The site on this KTSC domain-containing protein posed a mixed chemical problem. Its strands and loops placed aliphatic side chains and prolines among polar residues and free backbone groups, so a nanobody had to cover the nonpolar surface while supplying hydrogen bonds where it displaced water.

Target sequence: MNLPIQYEGFVISGASRVYNFVVPDIHQGIRQFSVNIPSESFRSTHLKFQDGPAISYERVKQELTGELPAHAQLQIGDQDIAEYLERHYPRKHR

Starting nanobody: QVQLVESGGGSVQAGGSLRLSCAASGVGVDIIAAGWFRQAPGKQREFVAAIYWSDGTSYYADSVKGRFTITRDNAKNTMYLQMDSLKPEDTAVYYCNAFFKDSDGKSSNYWGQGTQVTVSS

Co-folded model of the target and the binder:
């Protein structure tokens, strides 16, 4: 069963953009997951602002399928960005 | 402060129906999502159904899909669980849970105290 991961939008918090989602967690009830992306990441990588919701959604989905407990305060780092870009914007083949 | 009041539980023969209600009270709160969970004796709690307030999208555990229906009444801040074709394995304490935001943007969820559903063979 795929639980709904409903996007709530983002807020600016200091030097980061924070993307919010609402999920019915079987262990802790319906709660918000927040995914932090440093604002610098949008300047120093090929990650675009329009990618923010999608990469964040994938991070929440990954957390929900991983080991318990699922953490509601999540971070996007360089490795997460590299993997996302490879899946969505792979380099051209020679 | 938000309170959730559950009603509608009880005993029924297999194949029967029950309707659970979960009414939220509290000034200045908006429900964002709500749902039902259940726990049978000696078992882990499990998800039953949820509904998102913004678009009415609903989701069901596989074990209840096609038999249970979750609905909402925005004007009354109430959600309902219609439970049809009940089976003995549906016997459990059913808990409602609702996720809210207050006027300051703070969010939390609240649990009801639980209502017993017993389905006899």
């Amino acid at each position: 069963m795929n639980l709904p991961i409903q996007y709530e939008g983002f807020v600016i918090s200091g030097a980061s953009r924070v993307y919010n989602f609402v999920v019915p967690d079987i262990h802790q009830g319906i709660r918000q997951f927040s995914v932090n992306i440093p604002s610098e990441s949008f300047r120093s990588t090929h990650l675009k602002f329009q990618d923010g919701p999608a990469i964040s959604y994938e991070r929440v989905k990954q957390e929900l399928t991983g080991e318990l407990p699922a953490h509601a305060q999540l971070q996007i780092g360089d490795q997460d960005i590299a993997e996302y870009l490879e899946r969505h914007y792979p380099r051209k083949h020679r | 402060q938000v309170q959730l009041v559950e009603s509608g539980g009880g005993s029924v023969q297999a194949g029967g129906s029950l309707r659970l209600s979960c009414a939220a009270s509290g000034v200045g709160v908006d429900i964002i999502a709500a749902g039902w969970f259940r726990q049978a004796p000696g078992k882990q709690r499990e998800f039953v159904a949820a509904i998102y307030w913004s678009d009415g999208t609903s989701y069901y555990a596989d074990s209840v899909k096609g038999r249970f229906t979750i609905t909402r009444d925005n004007a009354k801040n109430t959600m309902y669980l219609q439970m049809d074709s009940l089976k003995p394995e549906d016997t459990a304490v059913y808990y409602c849970n609702a996720f809210f935001k207050d006027s300051d943007g703070k969010s939390s969820n609240y649990w009801g105290q639980g209502t017993q559903v017993t389905v006899s063979s």

All structures and outcomes were computed rather than measured, with each effect judged from a predicted interface. Numbering is sequential along each chain, not by antibody convention. Each round mutated the best design so far, called the baseline.

Initially, the binder's CDR3 gripped target G29 to Q32, with N97 and N109 hydrogen bonding to the backbone of target I30. Binder Y52 and Y59 met target Q6 and P4, while framework aromatics extended the contact surface.

## Round 1: S107Y

With S107Y in place, predicted binding was far weaker than for the baseline. The CDR3 serine had made no stable target contact, and the mutant could not be placed reliably, leaving the loss unexplained.

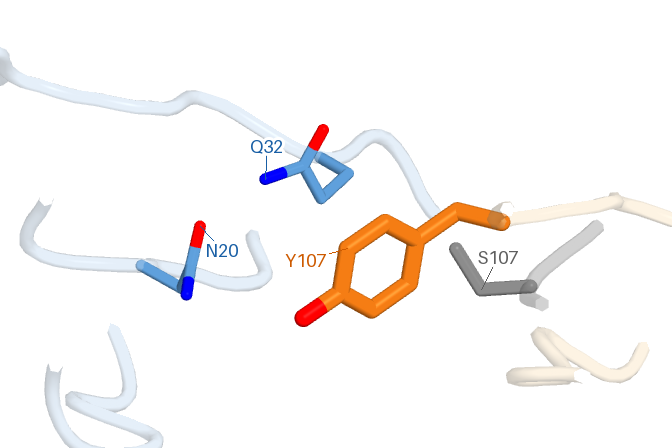
Binder S107Y near target N20 and Q32, with the old side chain gray, the new one orange and target residues blue. Throughout, dashed lines are the polar contacts of just the one model drawn; the discussion ignores those that don't recur across predictions.

## Round 2: S54P and Y59W

The S54P/Y59W mutant was expected to bind about as well as the baseline, and was not kept. In CDR2, position 54 stayed clear of the target, while tryptophan extended the tyrosine's contact with target P4 to Q6 and V22. Losses elsewhere, including binder F99 against target V22, may have offset this.

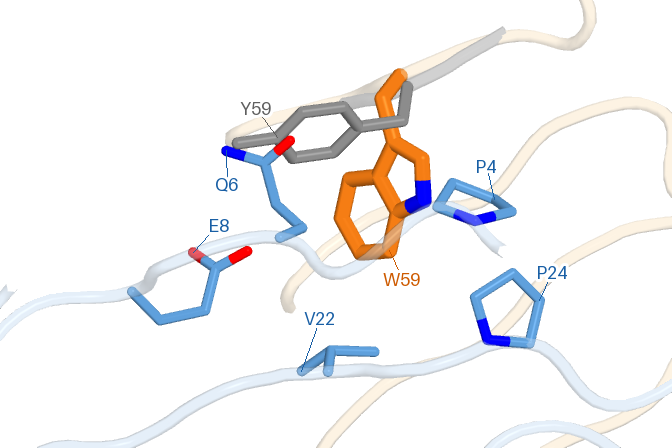
Binder Y59W with target P4, Q6 and V22, the old binder overlaid on the new pose.

## Round 3: I32A

Modelled binding after I32A was weaker. This CDR1 isoleucine had only grazed target E8 and V22, yet its truncation also separated binder F99 from target V22 and broke the bond from binder N109 to target Q28. It may have supported CDR3 indirectly.

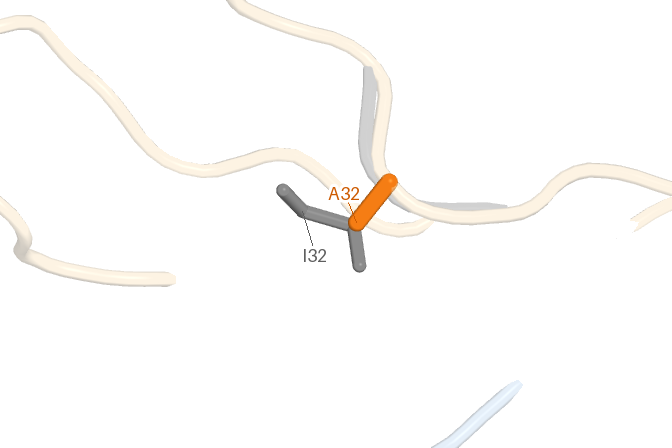
Binder I32A, the old binder overlaid on the new pose.

## Round 4: A33V

Computed affinity following A33V turned out lower. The CDR1 alanine had rested on target I30. Valine also reached target V22, but the pose shifted and binder F47 and Y59 lost target L3 and P4, respectively, suggesting little room for a branched side chain.

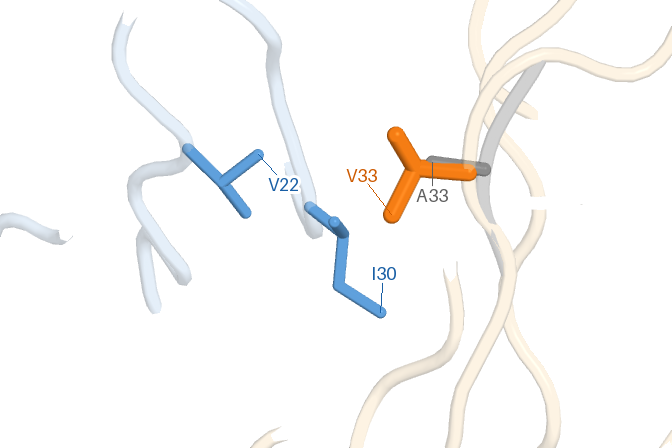
Binder A33V with target V22 and I30, the old binder overlaid on the new pose.

## Round 5: A33V and S107Y

Following A33V and S107Y, the target was predicted to be bound far worse than by the baseline. Each mutation had been unfavorable alone, and together they gave no dependable pose from which to read contacts.

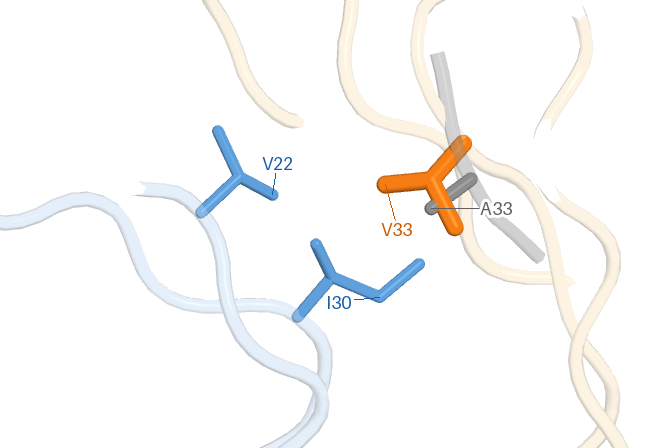
Binder A33V beside target V22 and I30.

## Round 6: S54N and N97R

With S54N and N97R in place, modelled binding was far weaker. Binder S54 had lacked a stable contact, whereas N97 had lain against target G29 and bonded to the I30 backbone. A long, charged arginine plausibly did not fit there, although the pose was uncertain and neither mutation was isolated.

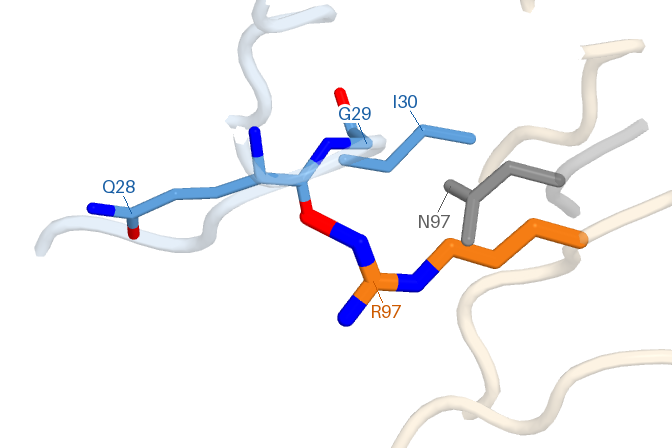
Binder N97R near target Q28, G29 and I30.

## Round 7: F99M and S107A

The F99M/S107A mutant was expected to bind less avidly than the baseline. In CDR3, phenylalanine had spanned target V22, I30, R31 and Q32, but flexible methionine retained only I30 and R31. Binder position 107 stayed out of contact, making the lost coverage the likelier cause.

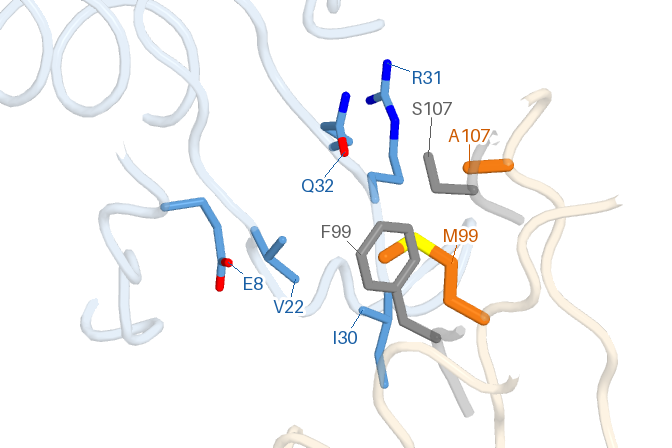
Binder F99M and S107A with target V22, I30, R31 and Q32.

## Round 8: A34V and S107Y

Predicted binding after A34V and S107Y was far weaker. A34, in CDR1, had only brushed target I30, and the mutant had no trustworthy pose. Since S107Y alone had done similar damage, the valine's effect remained unknown.

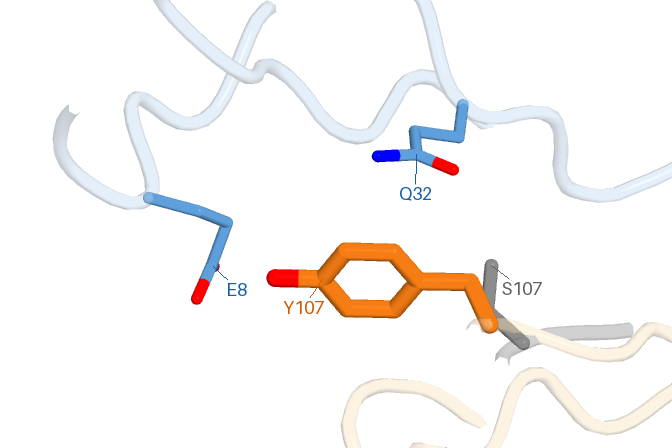
Binder S107Y near target E8 and Q32.

## Round 9: I32L and F99L

Computed affinity following I32L and F99L turned out higher, and both entered the baseline. Binder L99 preserved packing against target V22, I30, R31 and Q32, while L32 traded slight contacts with target E8 and V22 for one with Q32. Binder Y59 also gained target Q6. Leucine may have fitted the strand surface better than a flat ring, but the credit could not be divided.

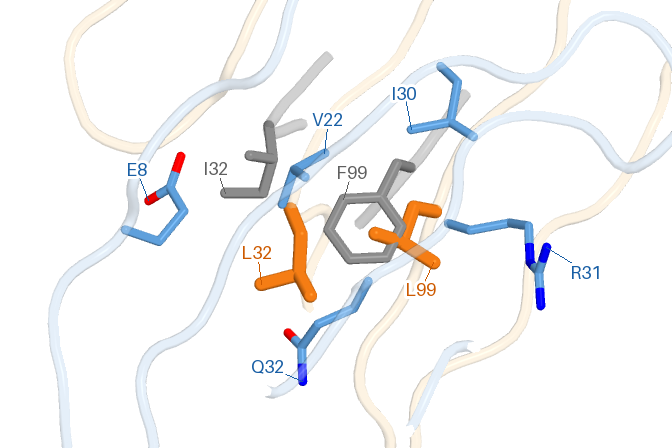
Binder I32L and F99L with target E8, V22 and I30 to Q32.

## Round 10: G35Y and N97V

Following G35Y and N97V, the target was predicted to be bound far worse, with no reliable pose. Tyrosine added bulk where the CDR1 glycine had skirted target I30, and valine removed the amide of binder N97, a hydrogen-bonding partner of that residue's backbone. Either could have been responsible.

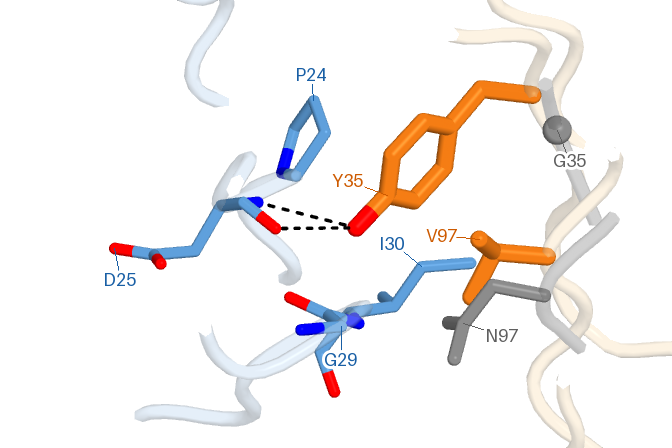
Binder G35Y and N97V with target P24, D25, G29 and I30.

## Round 11: S107Y

With S107Y in place, predicted binding was about the same as for the baseline, which was retained. Tyrosine packed against target Q32, which serine had only grazed. The contrast with round 1 suggested that tolerance for this ring depended on binder L32, L99 or both.

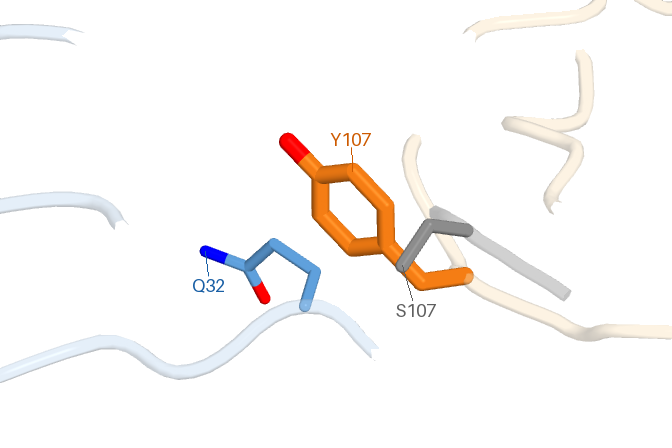
Binder S107Y beside target Q32.

## Round 12: Y52F and L99H

The Y52F/L99H mutant was expected to bind less avidly than the baseline. Binder F52 lost the tyrosine's bond to the target V22 backbone but gained target P4. Binder H99 bonded to the target I30 backbone while giving up V22 and Q32, perhaps a poor exchange for nonpolar packing.

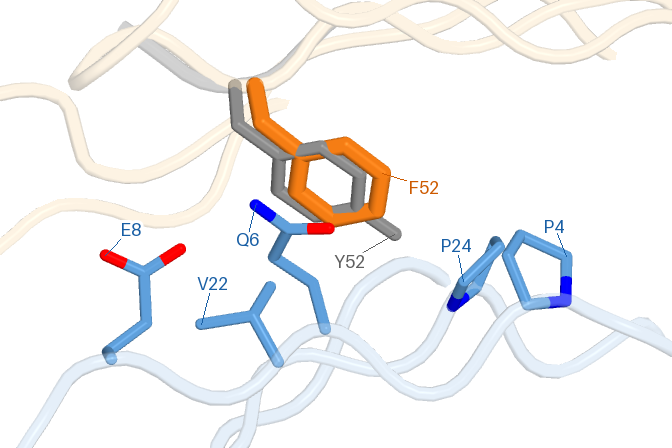
Binder Y52F with target P4, Q6 and V22.

## Round 13: Y52F

Modelled binding after Y52F alone was stronger, and the mutation joined the baseline. The ring kept target Q6 and V22 and added P4, while binder D55 gained a hydrogen bond to Q6 and binder Y59 lost contact with it. The hydroxyl's backbone bond may not have repaid the cost of burying it. This result also implicated L99H in the preceding loss.

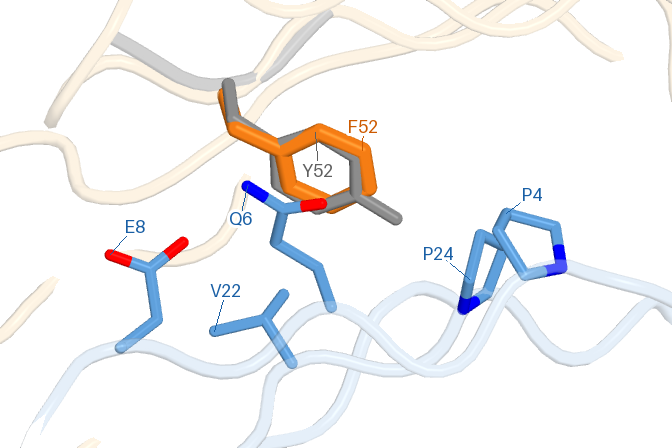
Binder Y52F among target P4, Q6, E8, V22 and P24.

## Round 14: D55N and N109G

Computed affinity following D55N and N109G turned out lower. Binder N55 lost the aspartate's bond to target Q6, and glycine gave up the bonds from binder N109 to the target Q28 and I30 backbone, along with its packing. New contacts elsewhere, including binder R45 to target H27, apparently did not compensate.

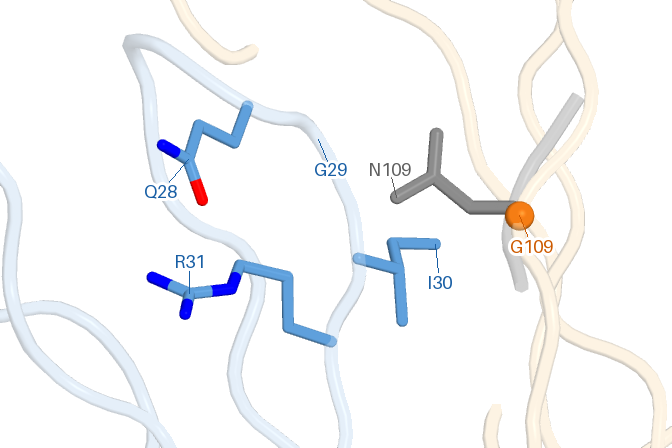
Binder N109G beside target Q28 to R31.

## Round 15: T57N and N109T

Following T57N and N109T, the target was predicted to be bound worse than by the baseline. Binder T109 kept the bond to the target I30 backbone but not to Q28, and position 57, in CDR2, lost a marginal contact with target Q6. Asparagine's longer amide seemed better able to bridge the segment, though this was not tested alone.

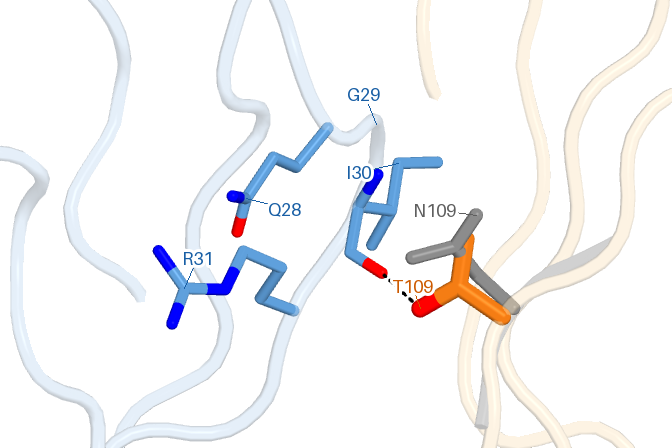
Binder N109T beside target Q28 to R31.

## Round 16: A33L and L99D

With A33L and L99D in place, modelled binding was far weaker, and no credible pose emerged. Both original residues had faced target V22 and I30. Leucine at binder position 33 could have crowded this patch, while aspartate would have brought a charge against nonpolar side chains.

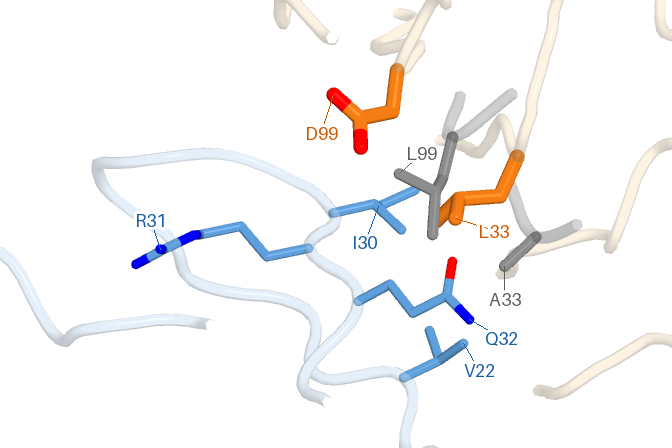
Binder A33L and L99D with target V22 and I30 to Q32.

## Round 17: L32G and Y59R

The L32G/Y59R mutant was expected to bind much as the baseline did, and was set aside. Binder R59 kept target P4 and added a hydrogen bond to Q6. Binder positions 32 and 99 lost target Q32, but binder K101 bonded to it. Gains and losses may have balanced, so a large residue at binder position 32 was not always necessary.

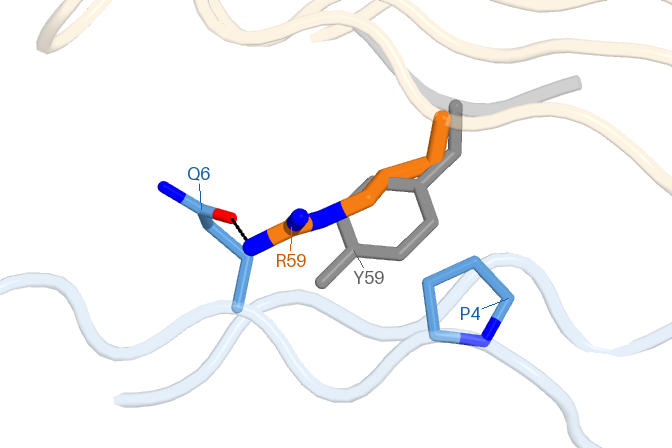
Binder Y59R with target P4 and Q6.

## Round 18: A50V and S107Y

Predicted binding after A50V and S107Y was stronger, and both were kept. In CDR2, valine extended the alanine's light contact with target P24 to P4 and I30, while binder Y107 settled against target Q32. Target I30 gained binder A33 and lost binder F37. The neutral result of round 11 hinted that valine contributed, but that baseline had lacked Y52F.

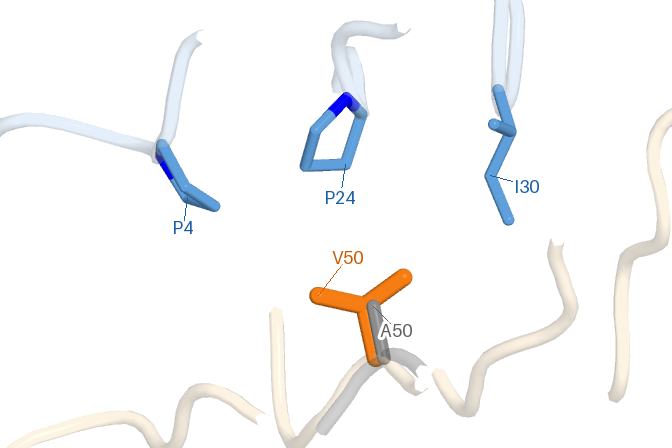
Binder A50V with target P4, P24 and I30.

## The resulting design

The best design, from round 18, carried I32L, A50V, Y52F, F99L and S107Y. It was predicted to bind far better than the start, through a confidently modelled interface.

Final sequence: QVQLVESGGGSVQAGGSLRLSCAASGVGVDILAAGWFRQAPGKQREFVAVIFWSDGTSYYADSVKGRFTITRDNAKNTMYLQMDSLKPEDTAVYYCNALFKDSDGKYSNYWGQGTQVTVSS

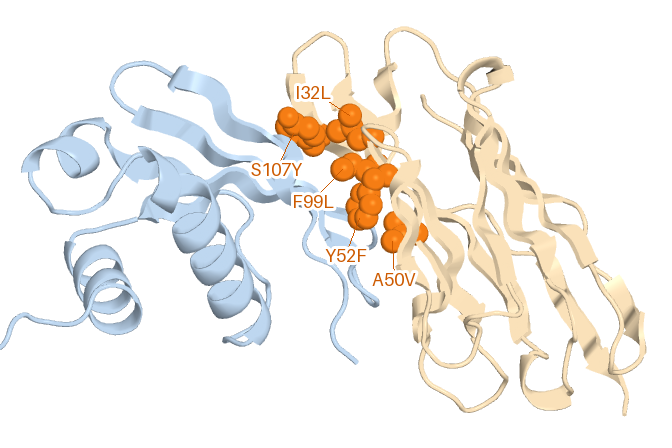
The final complex, with the target pale blue, the binder pale orange and mutated side chains as orange spheres.

The predictions favored asparagines at binder positions 97 and 109 to satisfy the target backbone from Q28 to I30, with leucine at 99 covering target V22 and I30 to Q32. They preferred phenylalanine to tyrosine at binder position 52, against target P4, Q6 and V22, with binder D55 bonding to Q6. Framework F37, F47 and W111 completed the surface but were never varied.

Added bulk was favored only in context: valine at binder position 50 and tyrosine at 107 helped as a pair, and that tyrosine was tolerated only once L32 and L99 were present. The predictions argued against enlarging binder A33 and against histidine at 99. On the weaker evidence of paired mutations, they also discouraged methionine or aspartate at 99, a large residue at 35, and replacing either backbone-binding asparagine.